Side-chain substitutions in a minibinder against an Arcella SUI1 domain

A phenylalanine, set on a strand among aliphatic and charged neighbours, marked the binding site on the SUI1 domain-containing protein of Arcella intermedia. All structures and effects described here were obtained by computation rather than experiment.

Target sequence: MTQVLNLERKGALFEDEDNTLNQTHNIHIRVVQRTNRKRITFVEGLPQKLNFHRTLRDLRKKLNCNGSIIEDPDLGNVIQLQGDHRQEVFNFLVETKISPDPNHIQIHGIT

Starting sequence of the 63-residue binder: SREERFAREAARLLDAIYEAAKRDKRLGRRYYRELRDLINRNAGNPAARPYRRLLDQARDAVQ

Predicted structure:
Amino acid sequence: MTQVLNLERKGALFEDEDNTLNQTHNIHIRVVQRTNRKRITFVEGLPQKLNFHRTLRDLRKKLNCNGSIIEDPDLGNVIQLQGDHRQEVFNFLVETKISPDPNHIQIHGIT
Amino acid sequence: SREERFAREAARLLDAIYEAAKRDKRLGRRYYRELRDLINRNAGNPAARPYRRLLDQARDAVQ
Repeated sequence: MTQVLNLERKGALFEDEDNTLNQTHNIHIRVVQRTNRKRITFVEGLPQKLNFHRTLRDLRKKLNCNGSIIEDPDLGNVIQLQGDHRQEVFNFLVETKISPDPNHIQIHGIT
Repeated sequence: SREERFAREAARLLDAIYEAAKRDKRLGRRYYRELRDLINRNAGNPAARPYRRLLDQARDAVQ
């Protein structure tokens, strides 16, 4: 009578399909000005199970730019890239299925 | 906007740290402290966290 585990899992799956529940882990692409001519792109909120070194290598190769992995005490590993790569990083995250739902990616920049 | 003004000033100070440190580490450290204080005054600005990361990276330049 109290053992309806299949219904509980089905209920949890529906809640996981709710955007508000599944959107607790958004990815943020932030571009900031470093100098008058130099910009930096930060990629924050990446899944913690991600192979960050391989991802950075793929990004550096695809974007032909320098980059590094930074440990943020609040956000975990953050990818830092030289240059303004807002759109290219967005496309990369969707195409590689690191974040297949574009609604979970937010782009922030200096206008 | 207020966010754009903060970011513009933070970028100016960040560049000033590196440029000053090439000639005089004490001047570089003065700009470092100015940027630190600016970031602290703007803790609620979404751009503050990225600039805090960049400030931390600049520490070696002014050591």

That phenylalanine, the target's Phe42, initially lay against Pro50, Arg53 and Leu54 of the binder's third helix, while the first helix met target residues Gln33 to Thr35. Each trial altered the working design, meaning the best so far, and was compared with it. Substitutions were always in the binder.

(1) With methionine in place of Glu4, arginine in place of Ala7, tyrosine in place of Arg53 and glutamate in place of Leu54, modelling suggested a large loss of affinity. No reliable binding arrangement emerged. Glu4 and Ala7 had made no lasting contact, whereas Arg53 had formed salt bridges with the target's Glu44 and Asp72, and Leu54 had covered Phe42. A carboxylate beside that ring may have been costly, but the substitutions could not be judged separately.

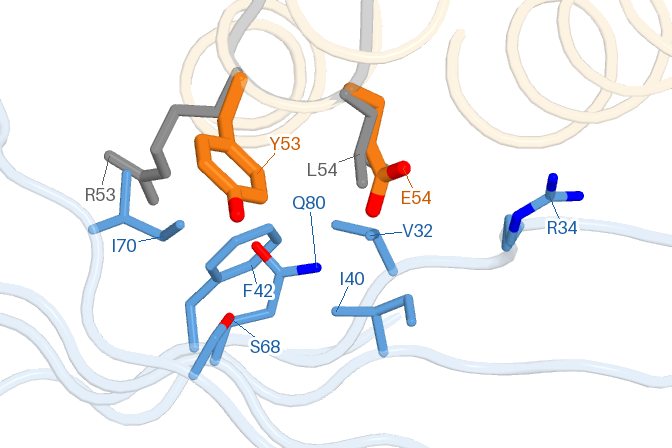
Tyrosine in place of Arg53 and glutamate in place of Leu54, overlaid on the earlier pose near Arg34, Ile40 and Phe42, with old side chains gray, new ones orange and target residues blue. Here and below, any dashes link polar atoms that lie close in one sampled model; the text goes by what most predictions agree on, which may be fewer bonds.

(2) With phenylalanine in place of Pro50, predicted engagement with the target faded sharply. Proline had rested on the target's Val32 and Phe42, and the variant could not be placed with confidence. In this sequence context, the larger ring apparently found no settled fit.

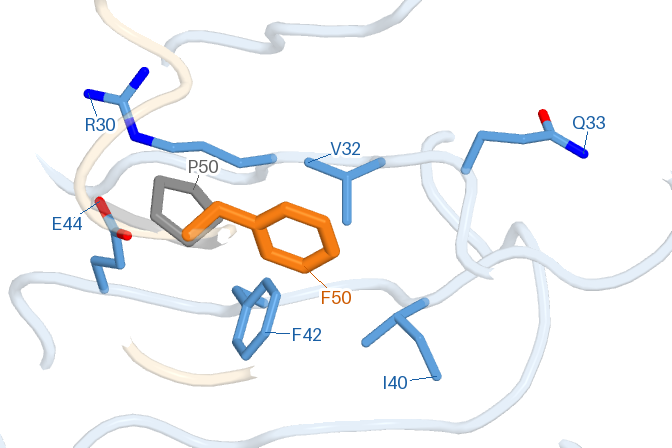
Phenylalanine in place of Pro50, overlaid on the earlier pose near Arg30, Val32 and Phe42.

(3) Leucine in place of Asp15 would, by the prediction, severely compromise binding. The first-helix aspartate had leaned on the target's Thr35, and without it no dependable pose was found. A bulky hydrophobic group may have suited this polar edge poorly.

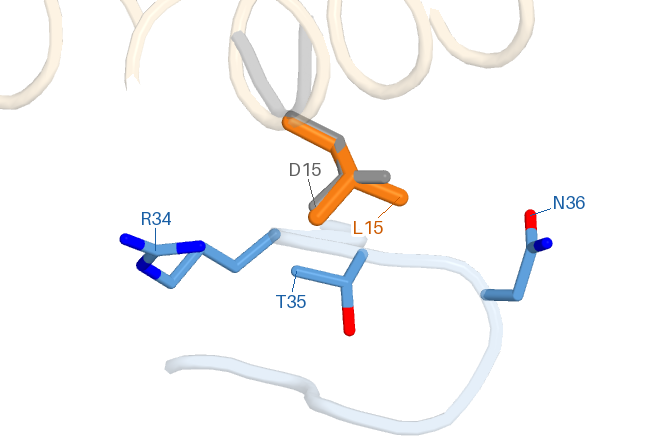
Leucine in place of Asp15, overlaid on the earlier pose beside Arg34, Thr35 and Asn36.

(4) For arginine in place of Tyr51, the computed binding outlook was strongly negative. Tyrosine had lain against the target's Val32 and Gln33 and hydrogen-bonded to the Gln33 backbone. The variant's pose was uncertain, perhaps because a flexible, charged chain could not cover the strand as the ring had.

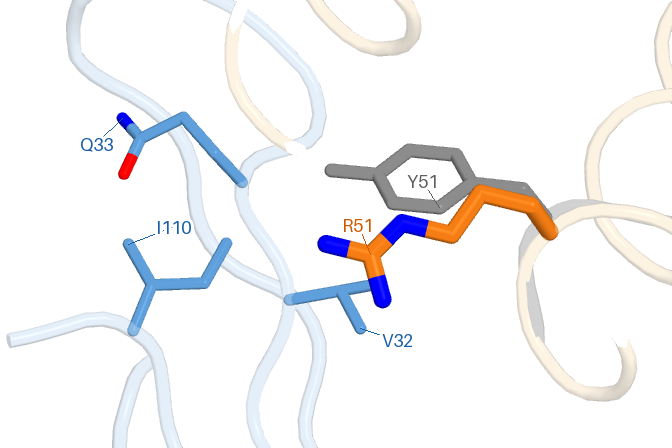
Arginine in place of Tyr51, overlaid on the earlier pose near Val32 and Gln33.

(5) The variant with histidine in place of Pro50 was predicted to fall far below the working design. No trustworthy pose remained to show what became of the contacts with the target's Val32 and Phe42. A polar ring may have been a poor partner for these hydrophobic residues.

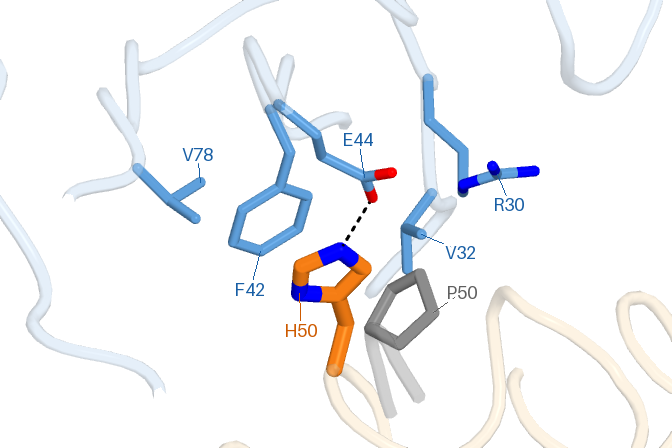
Histidine in place of Pro50, with Val32, Phe42 and Glu44 of the target.

(6) Valine in place of Pro50 seemed, in the model, to hurt binding greatly. Although small and hydrophobic, it also left the binder without a well-defined position on Val32 and Phe42. Proline's constraint on the backbone near the start of the helix may have mattered in this starting sequence.

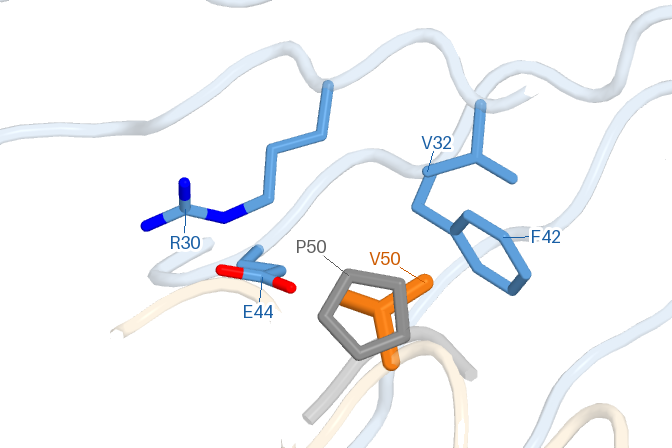
Valine in place of Pro50, with Arg30, Val32 and Phe42 of the target.

(7) Modelling suggested that, with serine in place of Gln57, the binder lost much of its affinity. Glutamine had hydrogen-bonded to the target's Gln80, and the variant had no convincing pose. Serine was probably too short to span that gap.

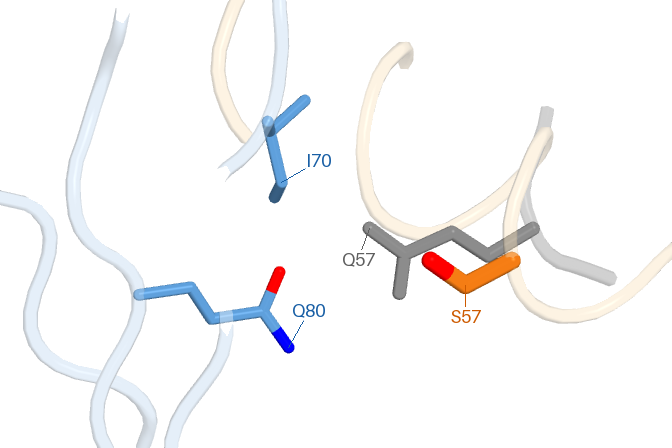
Serine in place of Gln57, with Ile70 and Gln80 of the target.

(8) With valine in place of Ala11, leucine in place of Tyr18, tyrosine in place of Arg53 and arginine in place of Gln57, computed engagement weakened. Val11 added the target's Arg34 to its Gln33 contact, and Tyr53 hydrogen-bonded to Asp72. However, Leu18 only grazed Arg34, Arg57 lost the bond to Gln80, and the binder's Asp15 left Thr35. These losses may together have outweighed the new contacts.

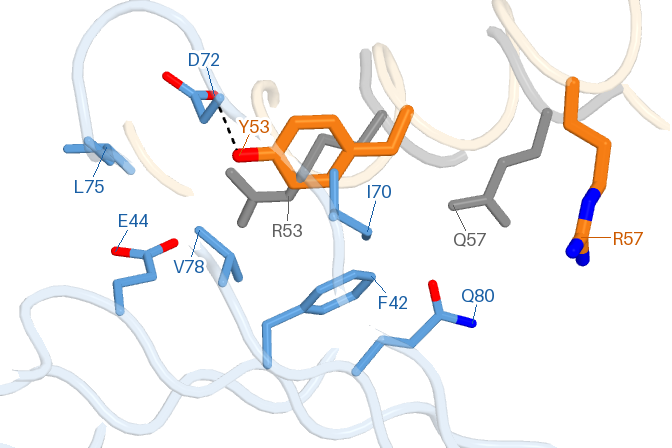
Tyrosine in place of Arg53 and arginine in place of Gln57, with Phe42, Asp72 and Gln80 of the target.

(9) Tyrosine in place of Arg53, made alone, was expected to improve binding. It gave up the salt bridges to the target's Glu44 and Asp72 but kept contact with Phe42 and Val78, reached Ile70, and hydrogen-bonded to Asp72. A ring tipped with a hydroxyl plausibly suited this hydrophobic patch and its acidic rim. The substitution was carried forward, and the earlier setbacks involving it seemed due to its companions.

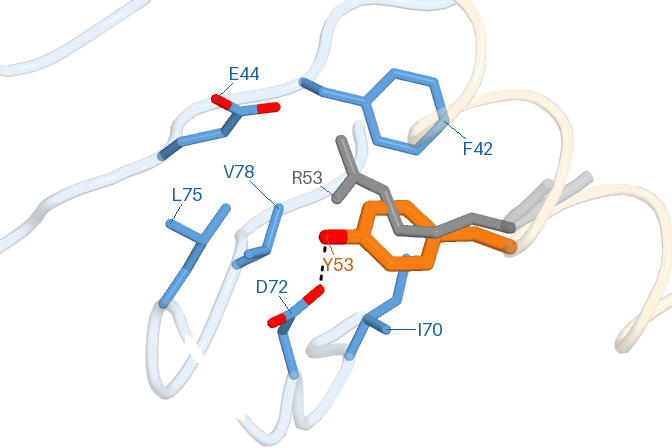
Tyrosine in place of Arg53, with Phe42, Ile70, Asp72 and Val78 of the target.

(10) For glycine in place of Leu14, glutamate in place of Asp15, valine in place of Ala47 and phenylalanine in place of Pro50, the predicted binding outlook was positive. Phe50 left the target's Val32 and spread across Arg30, Phe42, Glu44 and Leu75, while Glu15 hydrogen-bonded to Asn36. Gly14 only brushed Arg34, which the binder's Leu54 now met, and Val47 made no stable contact. Ala11 and Tyr51 lost their packing and hydrogen bond, respectively, with Gln33. All four substitutions were kept, though none could be credited alone. Given trial 2, Phe50 apparently depended on its new context, which included Tyr53.

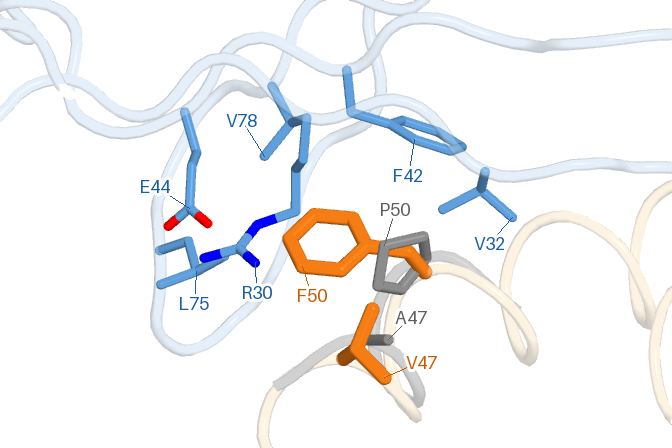
Phenylalanine in place of Pro50 and valine in place of Ala47, with Arg30, Phe42, Glu44 and Leu75 of the target.

(11) The variant with tyrosine in place of Leu54 greatly underperformed the working design in the model. Leucine had fitted against the target's Arg34, Ile40 and Phe42, and tyrosine missed Ile40. Although Ala11 regained Gln33, the binder's Tyr18 came off Arg34 and Phe50 off Leu75, suggesting that the larger ring disturbed the seating of both helices.

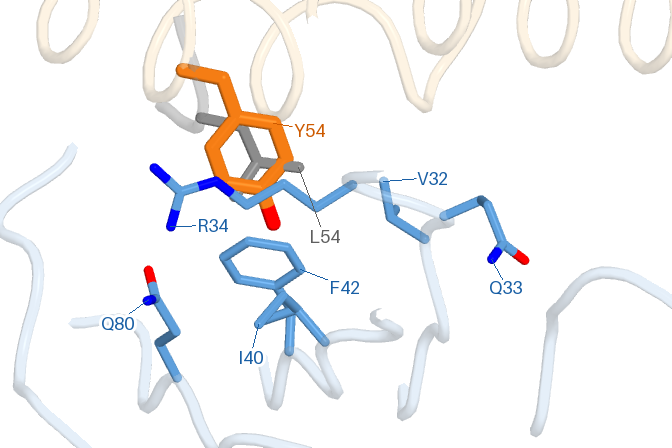
Tyrosine in place of Leu54, with Arg34, Ile40 and Phe42 of the target.

(12) Glycine in place of Glu15 appeared to help predicted binding, and it was retained. Glutamate had touched the target's Thr35 and hydrogen-bonded to the side chain and backbone of Asn36, whereas glycine merely skimmed Arg34 and Thr35. The contacts did not explain the gain, though removing a side chain may have eased the approach of the first helix.

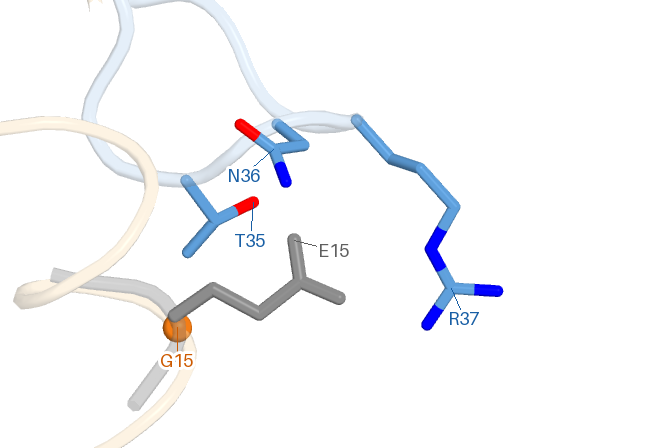
Glycine in place of Glu15, with Thr35, Asn36 and Arg37 of the target.

(13) With threonine in place of Arg8, modelling suggested a steep drop in affinity. Arginine had scarcely reached the target's Asn36, and threonine made no lasting contact, so the effect was probably indirect. Elsewhere, Arg49 lost its salt bridge to the target's Asp74 and Phe50 left Leu75, while Tyr18 and Tyr51 gained hydrogen bonds to Arg34 and the Gln33 backbone, respectively.

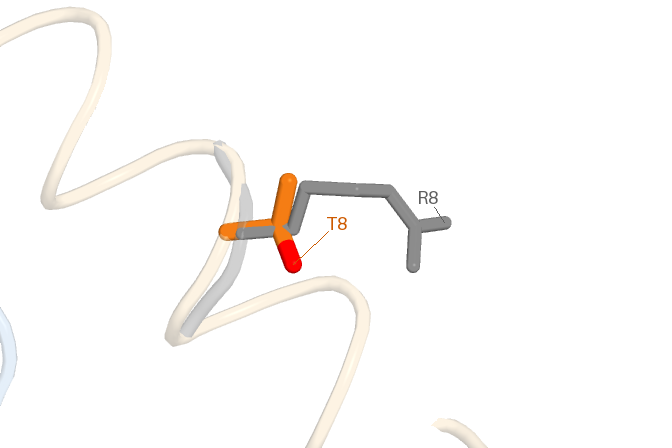
Threonine in place of Arg8, with no target residue near enough to be drawn.

(14) With leucine in place of Gln57, modelled engagement declined greatly. Leucine could not hydrogen-bond to the target's Gln80 and lay against Arg34 instead. The binder's Tyr18 exchanged its packing on Arg34 for a hydrogen bond to it and contact with Thr35. Together with the serine and arginine variants, this suggested that position 57 needed an amide of sufficient reach.

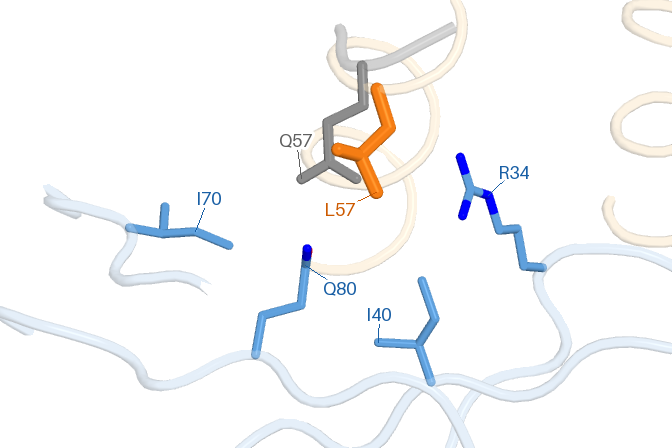
Leucine in place of Gln57, with Arg34, Ile40 and Gln80 of the target.

(15) Leucine in place of Tyr18, alanine in place of Val47, tyrosine in place of Phe50 and phenylalanine in place of Tyr51 would together, by the calculation, badly compromise binding. Tyr50 hydrogen-bonded to the target's Arg30 and Glu44 but lost Leu75. Phe51 stayed on Val32 but lacked the hydroxyl to bond with the Thr111 backbone, as Tyr51 had done. Leu18 hardly reached Arg34, and position 47 remained marginal. The binder's Ala11 and Leu54 also left Thr35 and Arg34, so the new polar contacts apparently did not offset widespread losses.

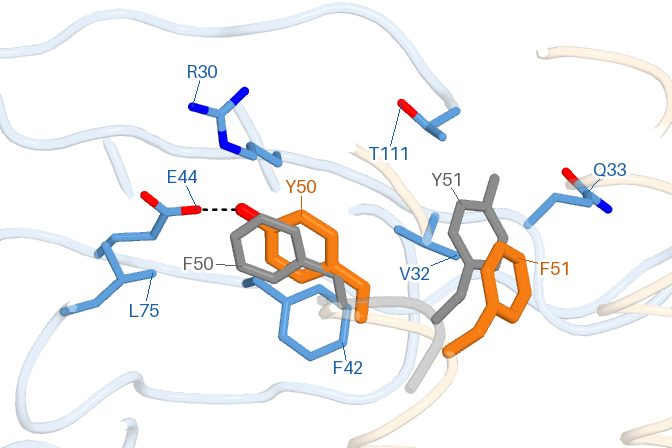
Tyrosine in place of Phe50 and phenylalanine in place of Tyr51, with Arg30, Val32, Glu44 and Thr111 of the target.

(16) For lysine in place of Arg12, tyrosine in place of Arg49, valine in place of Phe50 and glycine in place of Tyr51, the computed outlook was very unfavourable. The binder shifted, and Tyr49 traded salt bridges with the target's Asp72 and Asp74 for broad packing around Phe42 and a hydrogen bond to Glu44. Val50 kept only Phe42, while Gly51 and Lys12 made no persistent contact. The binder's Arg52 paired with Asp72, which Tyr53 abandoned. Losing two neighbouring rings may have unseated the helix, though no substitution was isolated.

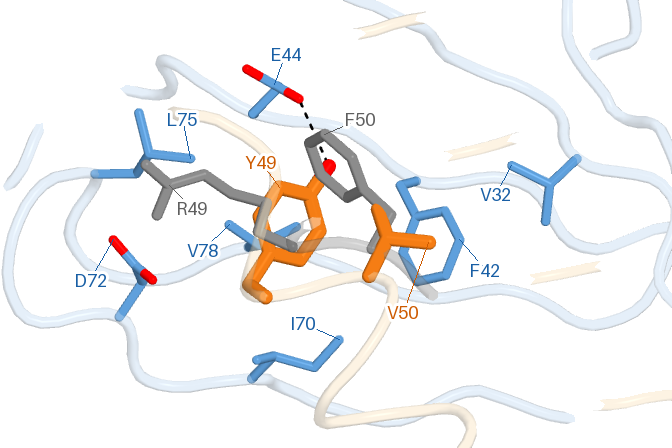
Tyrosine in place of Arg49 and valine in place of Phe50, with Phe42, Glu44, Asp72 and Leu75 of the target.

(17) The variant with leucine in place of Phe50 was predicted to perform far worse than the working design. Leucine kept the target's Arg30 and Phe42 and added Val32, but did not reach Glu44 or Leu75. Tyr51 regained its bond to the Gln33 backbone, while Arg49 lost Asp74 and Ala11 lost Thr35. In this context, the breadth of the ring seemed to matter beyond hydrophobicity alone.

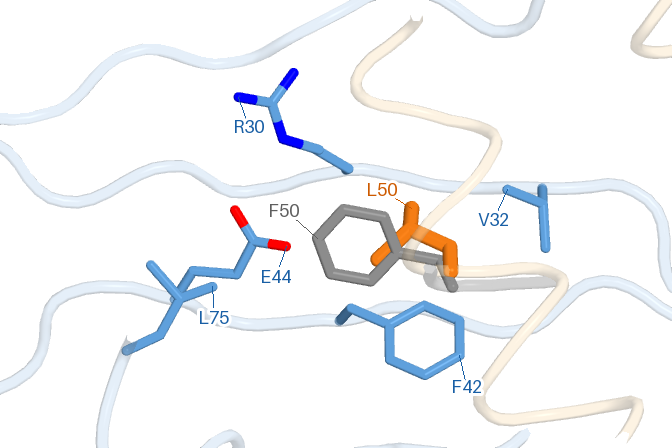
Leucine in place of Phe50, with Arg30, Val32, Phe42 and Leu75 of the target.

The best design overall came from trial 12 and carried Gly14, Gly15, Val47, Phe50 and Tyr53. It was predicted to bind far better than the starting design, with a confidently modelled interface.

Final sequence: SREERFAREAARLGGAIYEAAKRDKRLGRRYYRELRDLINRNAGNPVARFYRYLLDQARDAVQ

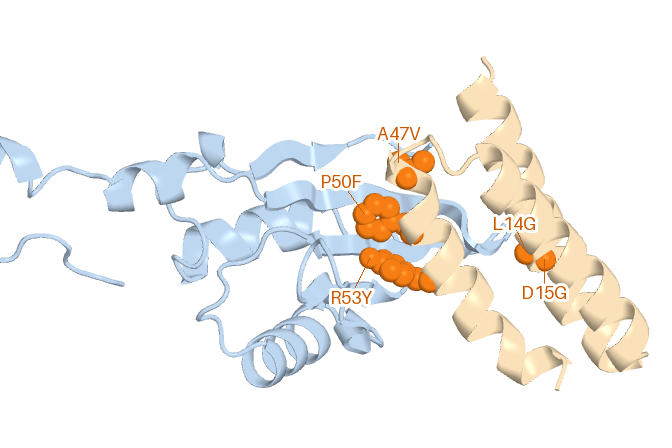
The final complex, with the target pale blue, the binder pale orange and side chains differing from the start shown as orange spheres.

The predictions favoured a third helix that surrounded the target's Phe42 with phenylalanine at position 50, tyrosine at 53 and leucine at 54, although Phe50 was favoured only alongside other substitutions. Around this core, they favoured polar groups with specific partners: Arg49 with the target's Asp72 and Asp74, the Tyr53 hydroxyl with Asp72, Gln57 with Gln80, and Tyr51 lying on Val32 while bonding to the Thr111 backbone. On the first helix, the preferred arrangement had Tyr18 against Arg34, small residues at 7, 11, 14 and 15, and Arg8 retained despite its slight contact. The predictions argued against leucine at 15, tyrosine at 54, arginine at 51, a smaller side chain replacing Phe50, and any tested replacement of Gln57. Extra hydrogen bonds at the margins were no reliable guide, particularly when they came at the expense of contacts with the target loop bearing Asp72, Asp74 and Leu75.